Side-chain choices for a minibinder against a Pseudidiomarina GGDEF domain

The chemical problem at this site is that a small hydrophobic patch sits among charged and polar groups. A binder has to cover exposed leucine and isoleucine side chains while accommodating the arginines, glutamates and glutamines around them. The target is a GGDEF domain-containing protein from Pseudidiomarina, and the binder is a helical minibinder of 70 residues.

Target sequence: MTEQKIYEQELERLSITDELTGVYNRRYFMQQLEQLVVRFTPSTQAVVAIFDIDYFKQINDNYGHAEGDAVLCRLAQFMQQQLRPGDIFARTGGEEFGLLLHRTNAADAKRRLNAIRILVNELEFVPSTGIEQPYRVSATIGLTNVHVDDDKDSVLYRADHALYFGKNKGRNCVIWADDEADADVG

Starting binder: SEQDEEDLEALMEHFRDNYDASELREMLATARNPVLRKALRKVLREYASGEVSGGTEAAAELRARRRALQ

Folding the sequences together gives this model.
């Protein structure tokens, strides 16, 4: 392996990964989503999900930003352990992660993500600051299957809307956008 | 409840696809959620009885990936 190849590999890693958590970054996620929707066919099965840590601001407020960063890192590593090599898992915001799941329908993805959500809620965190009791965190997940004629913005809008609905229903849940088909969207 | 039954099925499917018996026993030792504990015990009984193989190729690949990420 030449020095130039080693350097080029390191530059790629820095360009596609989140520096804090080591998972893919927002830029890489958006690139992969764009490729998915551009290449989508009626035979394609793919799911996009947005994963958001419940009450993350409160964790920072109660324990400081170093503790919040530790939560992000531990959750990111835990999620990678639950996902398949072909799944894309990225940090897309401060407390927000994006998922691209290939070769799956939305009903199967919802069951899979719901199992993972329960496991996330089992993780215990012991802060070094001020509180001796362990605490737990939960996540809310909004998901959609990708449709014919979607673009990047329409897919993200549906997943984000499902996430928002889950937060309003009480958080710590997985919402599939099409499960809301009978709901009156105001 | 209906939600508990859905959660149970989701957890059992996830465990059959992704975990072996030793990993599930380790998880059961610290698990607190009652539905999670029930799922763990049910899948462990299935593995012990031979009703379900805990050694699927997909499960082995995911176990190897998890070890590499530790």
């Amino acid at each position: 392996m030449t020095e130039q190849k080693i350097y080029e590999q390191e530059l790629e890693r820095l360009s596609i990964t989140d520096e804090l958590t080591g998972v893919y970054n927002r830029r890489y996620f958006m690139q992969q989503l764009e490729q998915l929707v551009v290449r989508f066919t009626p035979s394609t099965q793919a799911v996009v999900a947005i994963f958001d840590i419940d009450y993350f601001k409160q964790i920072n407020d109660n324990y400081g930003h170093a503790e919040g960063d530790a939560v992000l890192c531990r959750l990111a590593q835990f999620m990678q352990q639950q996902l398949r090599p072909g799944d894309i898992f990225a940090r897309t915001g401060g407390e927000e992660f994006g998922l691209l799941l290939h070769r799956t329908n939305a009903a199967d993805a919802k069951r899979r993500l719901n199992a993972i959500r329960i496991l996330v809620n089992e993780l215990e965190f012991v802060p070094s600051t001020g509180i001796e009791q362990p605490y737990r965190v939960s996540a809310t997940i909004g998901l959609t299957n990708v449709h014919v004629d979607d673009d990047k913005d329409s897919v993200l809008y549906r997943a984000d809307h499902a996430l928002y609905f889950g937060k309003n229903k009480g958080r710590n849940c997985v919402i599939w956008a099409d499960d809301e088909a009978d709901a009156d969207v105001g | 409840s209906e939600q508990d039954e859905e959660d149970l099925e989701a957890l059992m499917e996830h465990f059959r696809d992704n975990y072996d018996a030793s990993e599930l026993r380790e998880m059961l030792a610290t698990a607190r959620n009652p539905v999670l504990r029930k799922a763990l015990r049910k899948v462990l009984r299935e593995y012990a009885s031979g009703e379900v193989s805990g050694g699927t190729e997909a499960a082995a690949e995911l176990r190897a990936r998890r070890r590499a990420l530790q």

Every structure and outcome here comes from computational prediction, with nothing measured in an assay.

The binder's first helix lies along the target helix bearing R111, A115, I118 and L119. Binder residues 32 to 36 meet the end of that helix near E122, and the fourth helix covers the target's Q80 to P85. Any residue numbered above 70 belongs to the target. Each variant is built on and compared with the baseline, meaning the best design up to that point.

The first variant combines Q3E, D7E and L69R, and the predicted binding call is about unchanged. In the first helix, position 3 gives up a glancing contact with the target's N114, while E7 stays against I118 and trades a hydrogen bond to N114 for a salt bridge with R117. In the fourth helix, L69 rests on Q80 and Q81, whereas arginine only grazes Q80. Gains and losses may cancel, and the starting design remains the baseline.

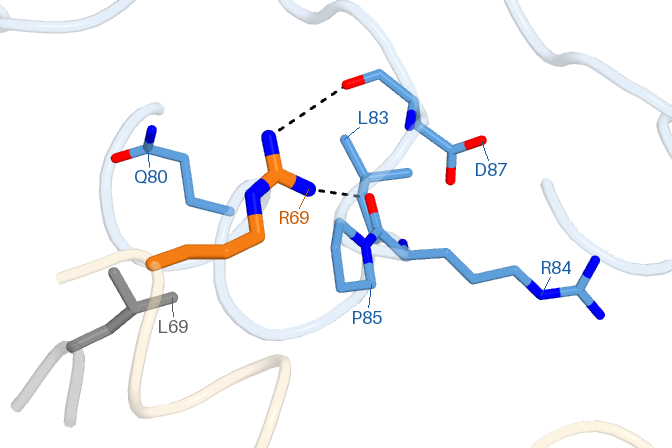
L69R near the target's Q80, L83 and P85, with the old binder laid onto the new pose, the old side chain gray, the new one orange and target residues blue. Here and below, any dashes link polar atoms that lie close in one sampled model; the description keeps to bonds found in a majority of the models.

Predicted affinity after D7N alone is essentially the same. Asparagine is close to aspartate in shape, and it keeps both the hydrogen bond to the target's N114 and the contact with I118. The negative charge seems dispensable here, but the mutation is not kept.

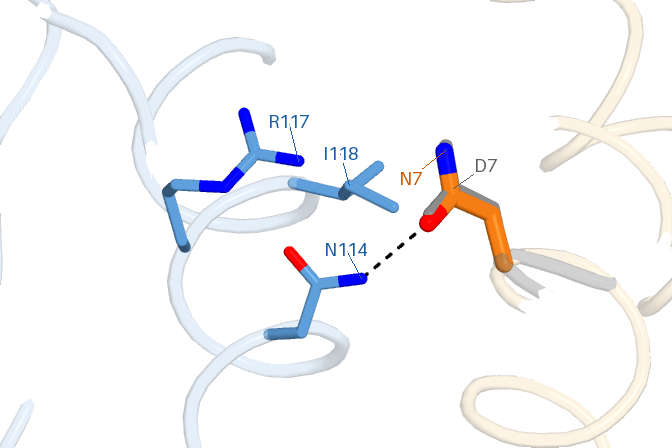
D7N beside the target's N114, R117 and I118.

There is reason to expect that A31D, R32E and L36A together make binding far weaker. The model cannot place this variant reliably, so only the old contacts offer clues. Binder R32 forms a salt bridge with the target's E124 and a backbone hydrogen bond to E122, while L36 in the third helix covers L119 and E122. Two new carboxylates near those glutamates could be repelled, and alanine would leave L119 less covered. The blame cannot be divided among the three.

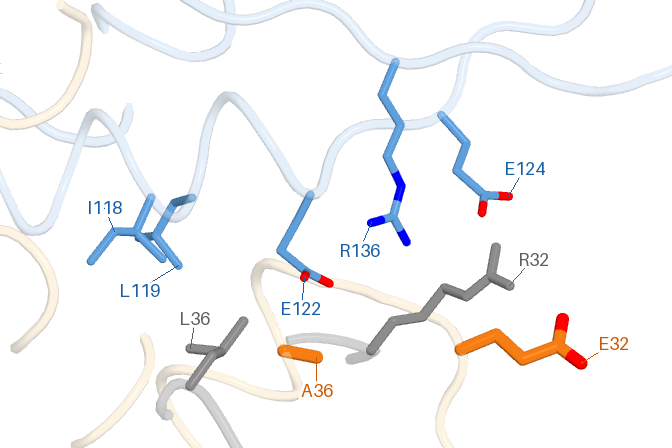
R32E and L36A near the target's L119, E122, E124 and R136, with the variant laid onto the earlier design's pose.

For R65K, the predicted binding outlook is neutral. R65, in the fourth helix, hydrogen bonds to the target backbone at Q80 and L83 and leans on P85. Lysine preserves all this, adding a backbone bond to R84 and contact with L83 and R84. Either long cationic donor apparently suits these backbone carbonyls, and the baseline retains arginine.

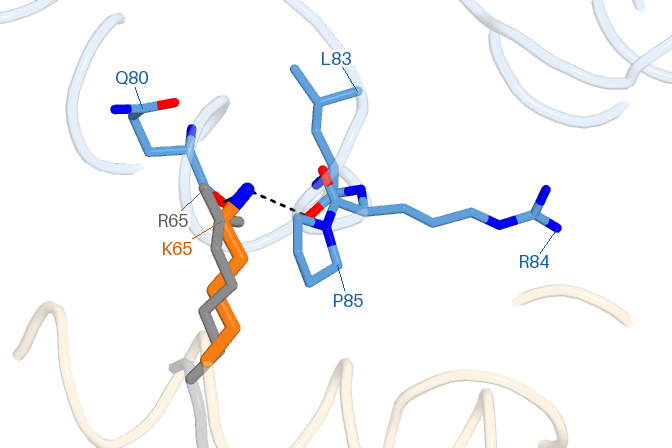
R65K with the target's Q80, L83, R84 and P85.

The binder carrying L62M is predicted to outperform the baseline. Leucine at this fourth-helix position touches the target's R84, and methionine reaches L83 as well. Its longer, unbranched side chain probably settles more closely against the loop. This variant becomes the baseline.

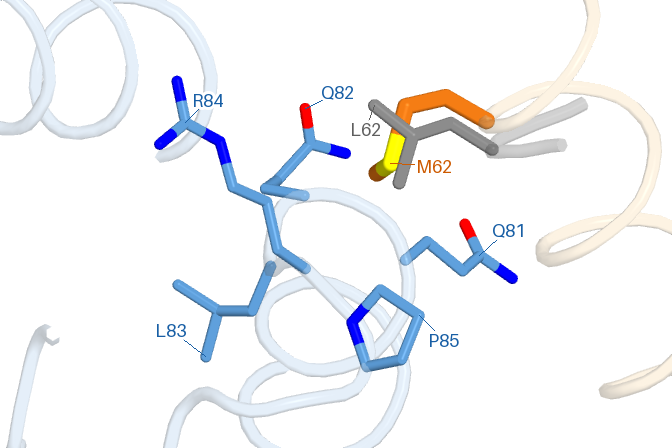
L62M beside the target's Q81 to P85.

With H14G, the computed binding call is much weakened. H14, in the first helix, hydrogen bonds to the target's Q82 and sits against A115 and I116, and glycine does neither. Binder L11 also loses I118, E13 loses its salt bridge to R111, and M27 loses L119. Removing the ring likely leaves a gap, and glycine may loosen the helix too.

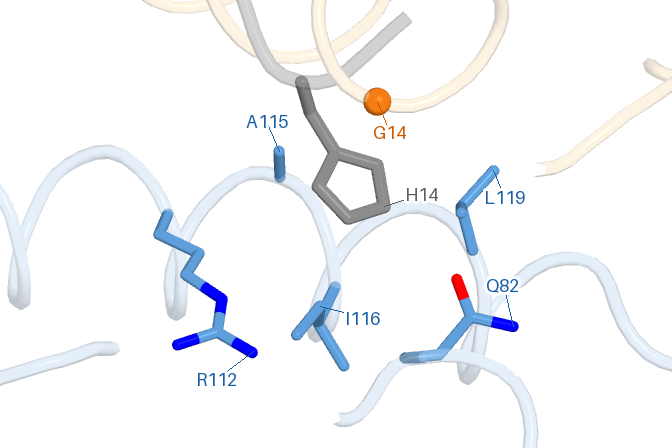
H14G among the target's Q82, A115, I116 and L119.

Predicted affinity after E13A, L36F and R66P is about level with the baseline. A13 gives up the salt bridge to the target's R111, and P66 gives up contact with Q81. F36 keeps L119 and E122 and extends to I118. Other contacts shuffle, with binder H14 and Y19 gaining L119 while L11 loses it and M62 loses R84. The larger ring might offset the losses, but none of these mutations is isolated or kept.

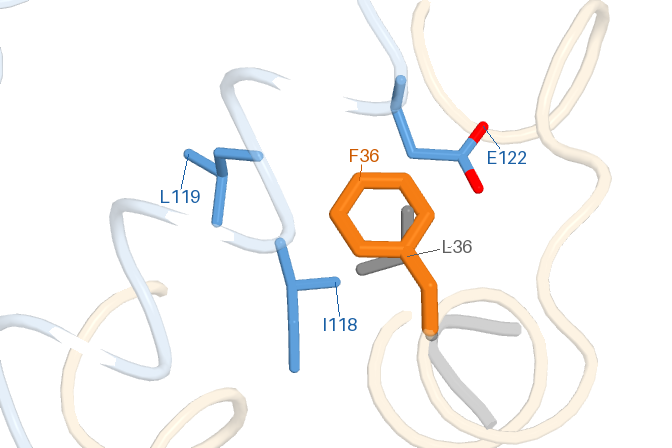
L36F against the target's I118, L119 and E122.

There is reason to expect that L36W makes binding much weaker. Tryptophan still touches the target's L119 and E122, but binder M27 loses L119, and R32 loses both its backbone bond to E122 and its contact with R136. Since phenylalanine is accommodated in the previous variant, the bulkier indole plausibly exceeds the available room and displaces its neighbors.

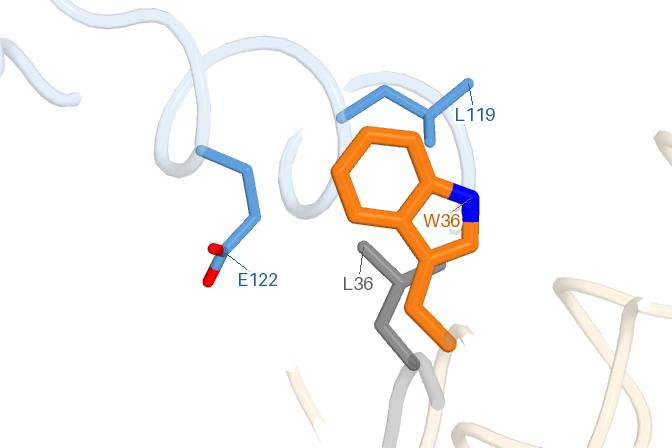
L36W against the target's L119 and E122.

For A10D, H14F and D17L, all in the first helix, the predicted binding outlook is positive. D10 stays against the target's R111 and adds a hydrogen bond to N114. F14 sacrifices the bond to Q82 but spreads across R112, A115, I116 and L119, while binder L11 and M27 lose touch with L119. Position 17 makes no lasting contact before or after. A nonpolar ring looks well matched to this patch, though the gain belongs to the set. All three enter the baseline.

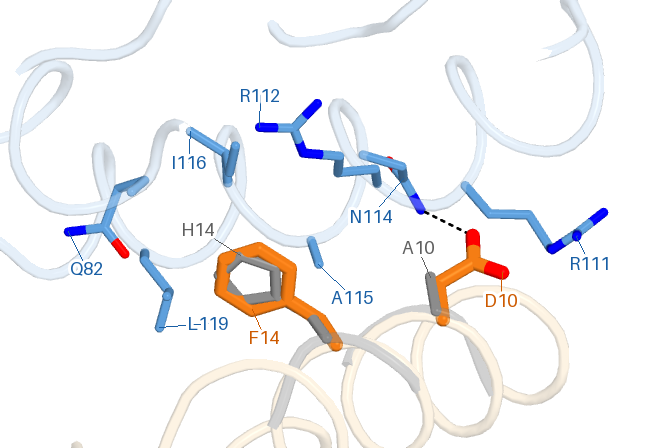
H14F and A10D along the target's R111, N114, A115, I116 and L119.

The binder carrying D7N, S53P and A58E is predicted to roughly match the baseline. D7 now has a salt bridge to the target's R117, which asparagine drops while holding on to N114 and I118. Loop position 53 and fourth-helix position 58 stay clear of the target. That bridge appears to be worth little, and the baseline stands.

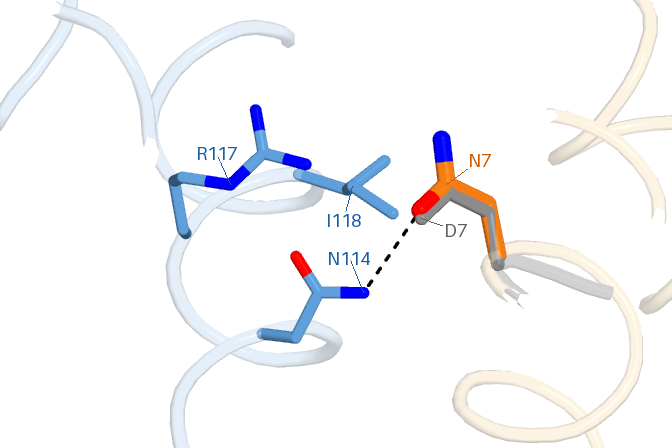
D7N near the target's N114, R117 and I118.

With D10A, F15M and M62R, the computed binding call is weakened. A10 loses the hydrogen bond to the target's N114, and M15 lacks phenylalanine's contact with L119. R62 puts a positive charge beside R84, and nearby binder R65 loses its hold on R84 and the Q80 backbone. New contacts from M27 to L119 and L69 to Q77 do not make up the difference. Repulsion and lost hydrophobic cover are both plausible causes.

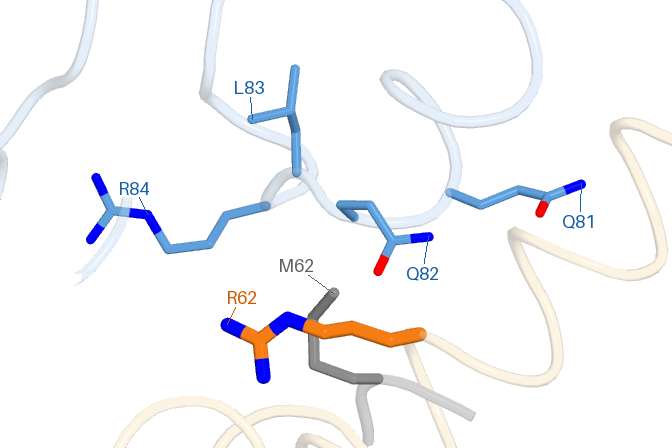
M62R beside the target's Q81, Q82, L83 and R84.

Predicted affinity after E46Q is effectively unchanged. This third-helix position does not engage the target as either acid or amide, which probably explains why its charge matters so little. The mutation is not adopted.

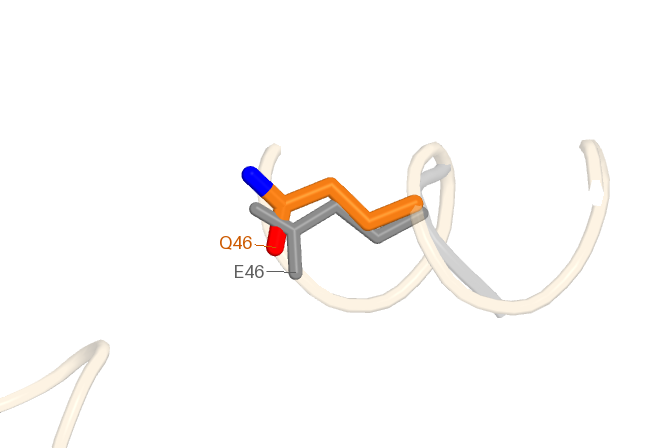
E46Q, with no target residue close enough to draw.

There is reason to expect that D7N, E46Q and S53P leave binding neither stronger nor weaker. N7 again keeps the target's N114 and I118 without the R117 bridge, and the other two positions lie off the interface. Pooling these tolerated mutations gives no new baseline.

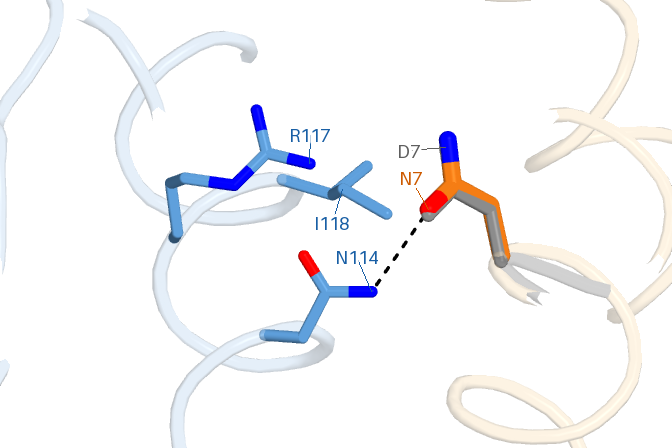
D7N with the target's N114, R117 and I118.

For E5R, D7N and T30V, the predicted binding outlook is neutral. Position 5 stays out of contact, N7 behaves as before, and second-helix V30 only brushes the target's E122, as threonine does. Binder M27 picks up L119 and N33 settles against E122, but these additions bring no clear benefit and the baseline holds.

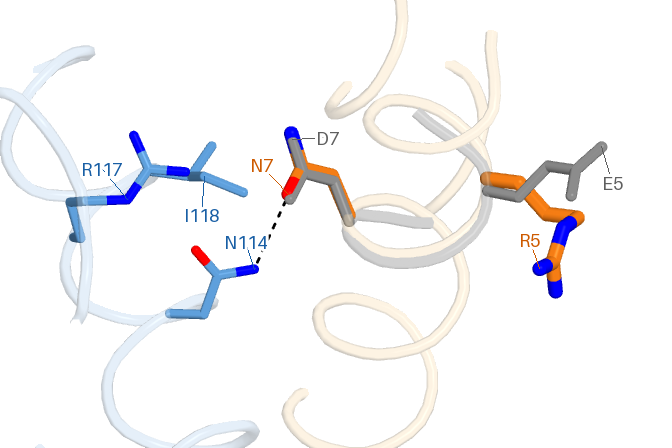
D7N and E5R, with the target's N114, R117 and I118.

The binder carrying D10A, L17E and R41Q is predicted to perform about as well as the baseline. A10 loses its bond to the target's N114 and binder D7 loses R117, while E17 gains a salt bridge to R84. Position 41 makes no contact either way. D10 is therefore replaceable in this setting, although the new bridge could be compensating. None of the three is kept.

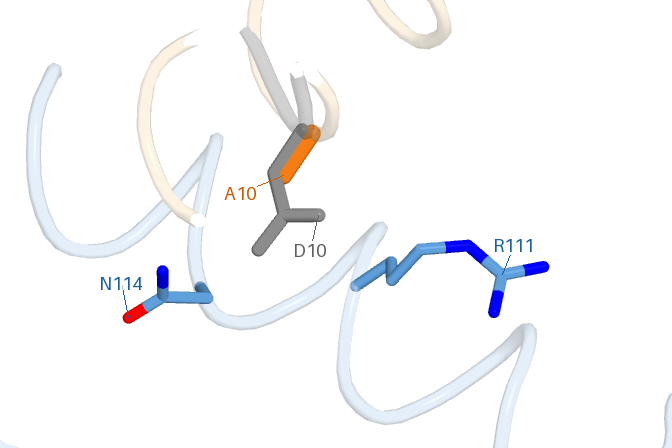
D10A beside the target's R111 and N114.

With D7Q, N33L and R65M, the computed binding call is weakened. Q7 touches the target's I118 but loses N114 and R117. L33, in the loop, retains its backbone bond to E122 and adds side-chain contact there. M65 keeps only P85, having no donor for the Q80 and L83 backbone. Given that lysine works at 65, those lost hydrogen bonds are a reasonable suspect, though the other mutations may contribute.

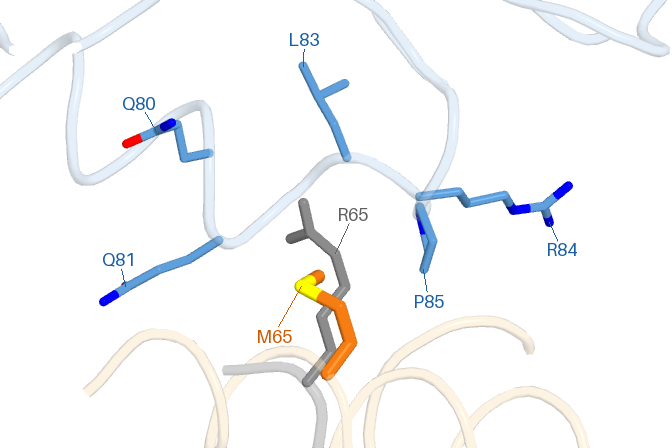
R65M beside the target's Q80, Q81, L83, R84 and P85.

The best design overall carries A10D, H14F, D17L and L62M. It is predicted to bind better than the starting binder, and its interface is modelled with confidence.

Final binder: SEQDEEDLEDLMEFFRLNYDASELREMLATARNPVLRKALRKVLREYASGEVSGGTEAAAEMRARRRALQ

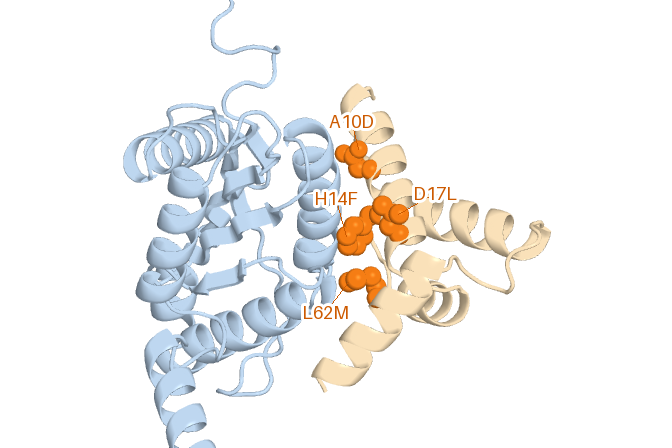
The final complex, with the target pale blue, the binder pale orange and side chains that differ from the start as orange spheres.

The predictions favor a binder that covers the target's A115, I116, I118 and L119 with well-fitted nonpolar side chains. That means a ring at binder position 14, phenylalanine in the best design, flanked by L11 and F15, with leucine or possibly phenylalanine at 36. Against the target's Q80 to P85 stretch, they favor methionine at 62 and arginine or lysine at 65 to bond with the backbone. R32 is worth preserving opposite E124, although it is never changed alone. Position 7 accepts aspartate or asparagine, and positions 5, 41, 46, 53 and 58 tolerate the substitutions tried.

The clearest things to avoid are glycine at 14 and tryptophan at 36, each predicted to weaken binding sharply by itself. On the less direct evidence of combined mutations, the predictions also disfavor acids at 31 and 32, alanine at 36, methionine at 15, a positive charge at 62 beside the target's R84, and a side chain at 65 that cannot donate hydrogen bonds.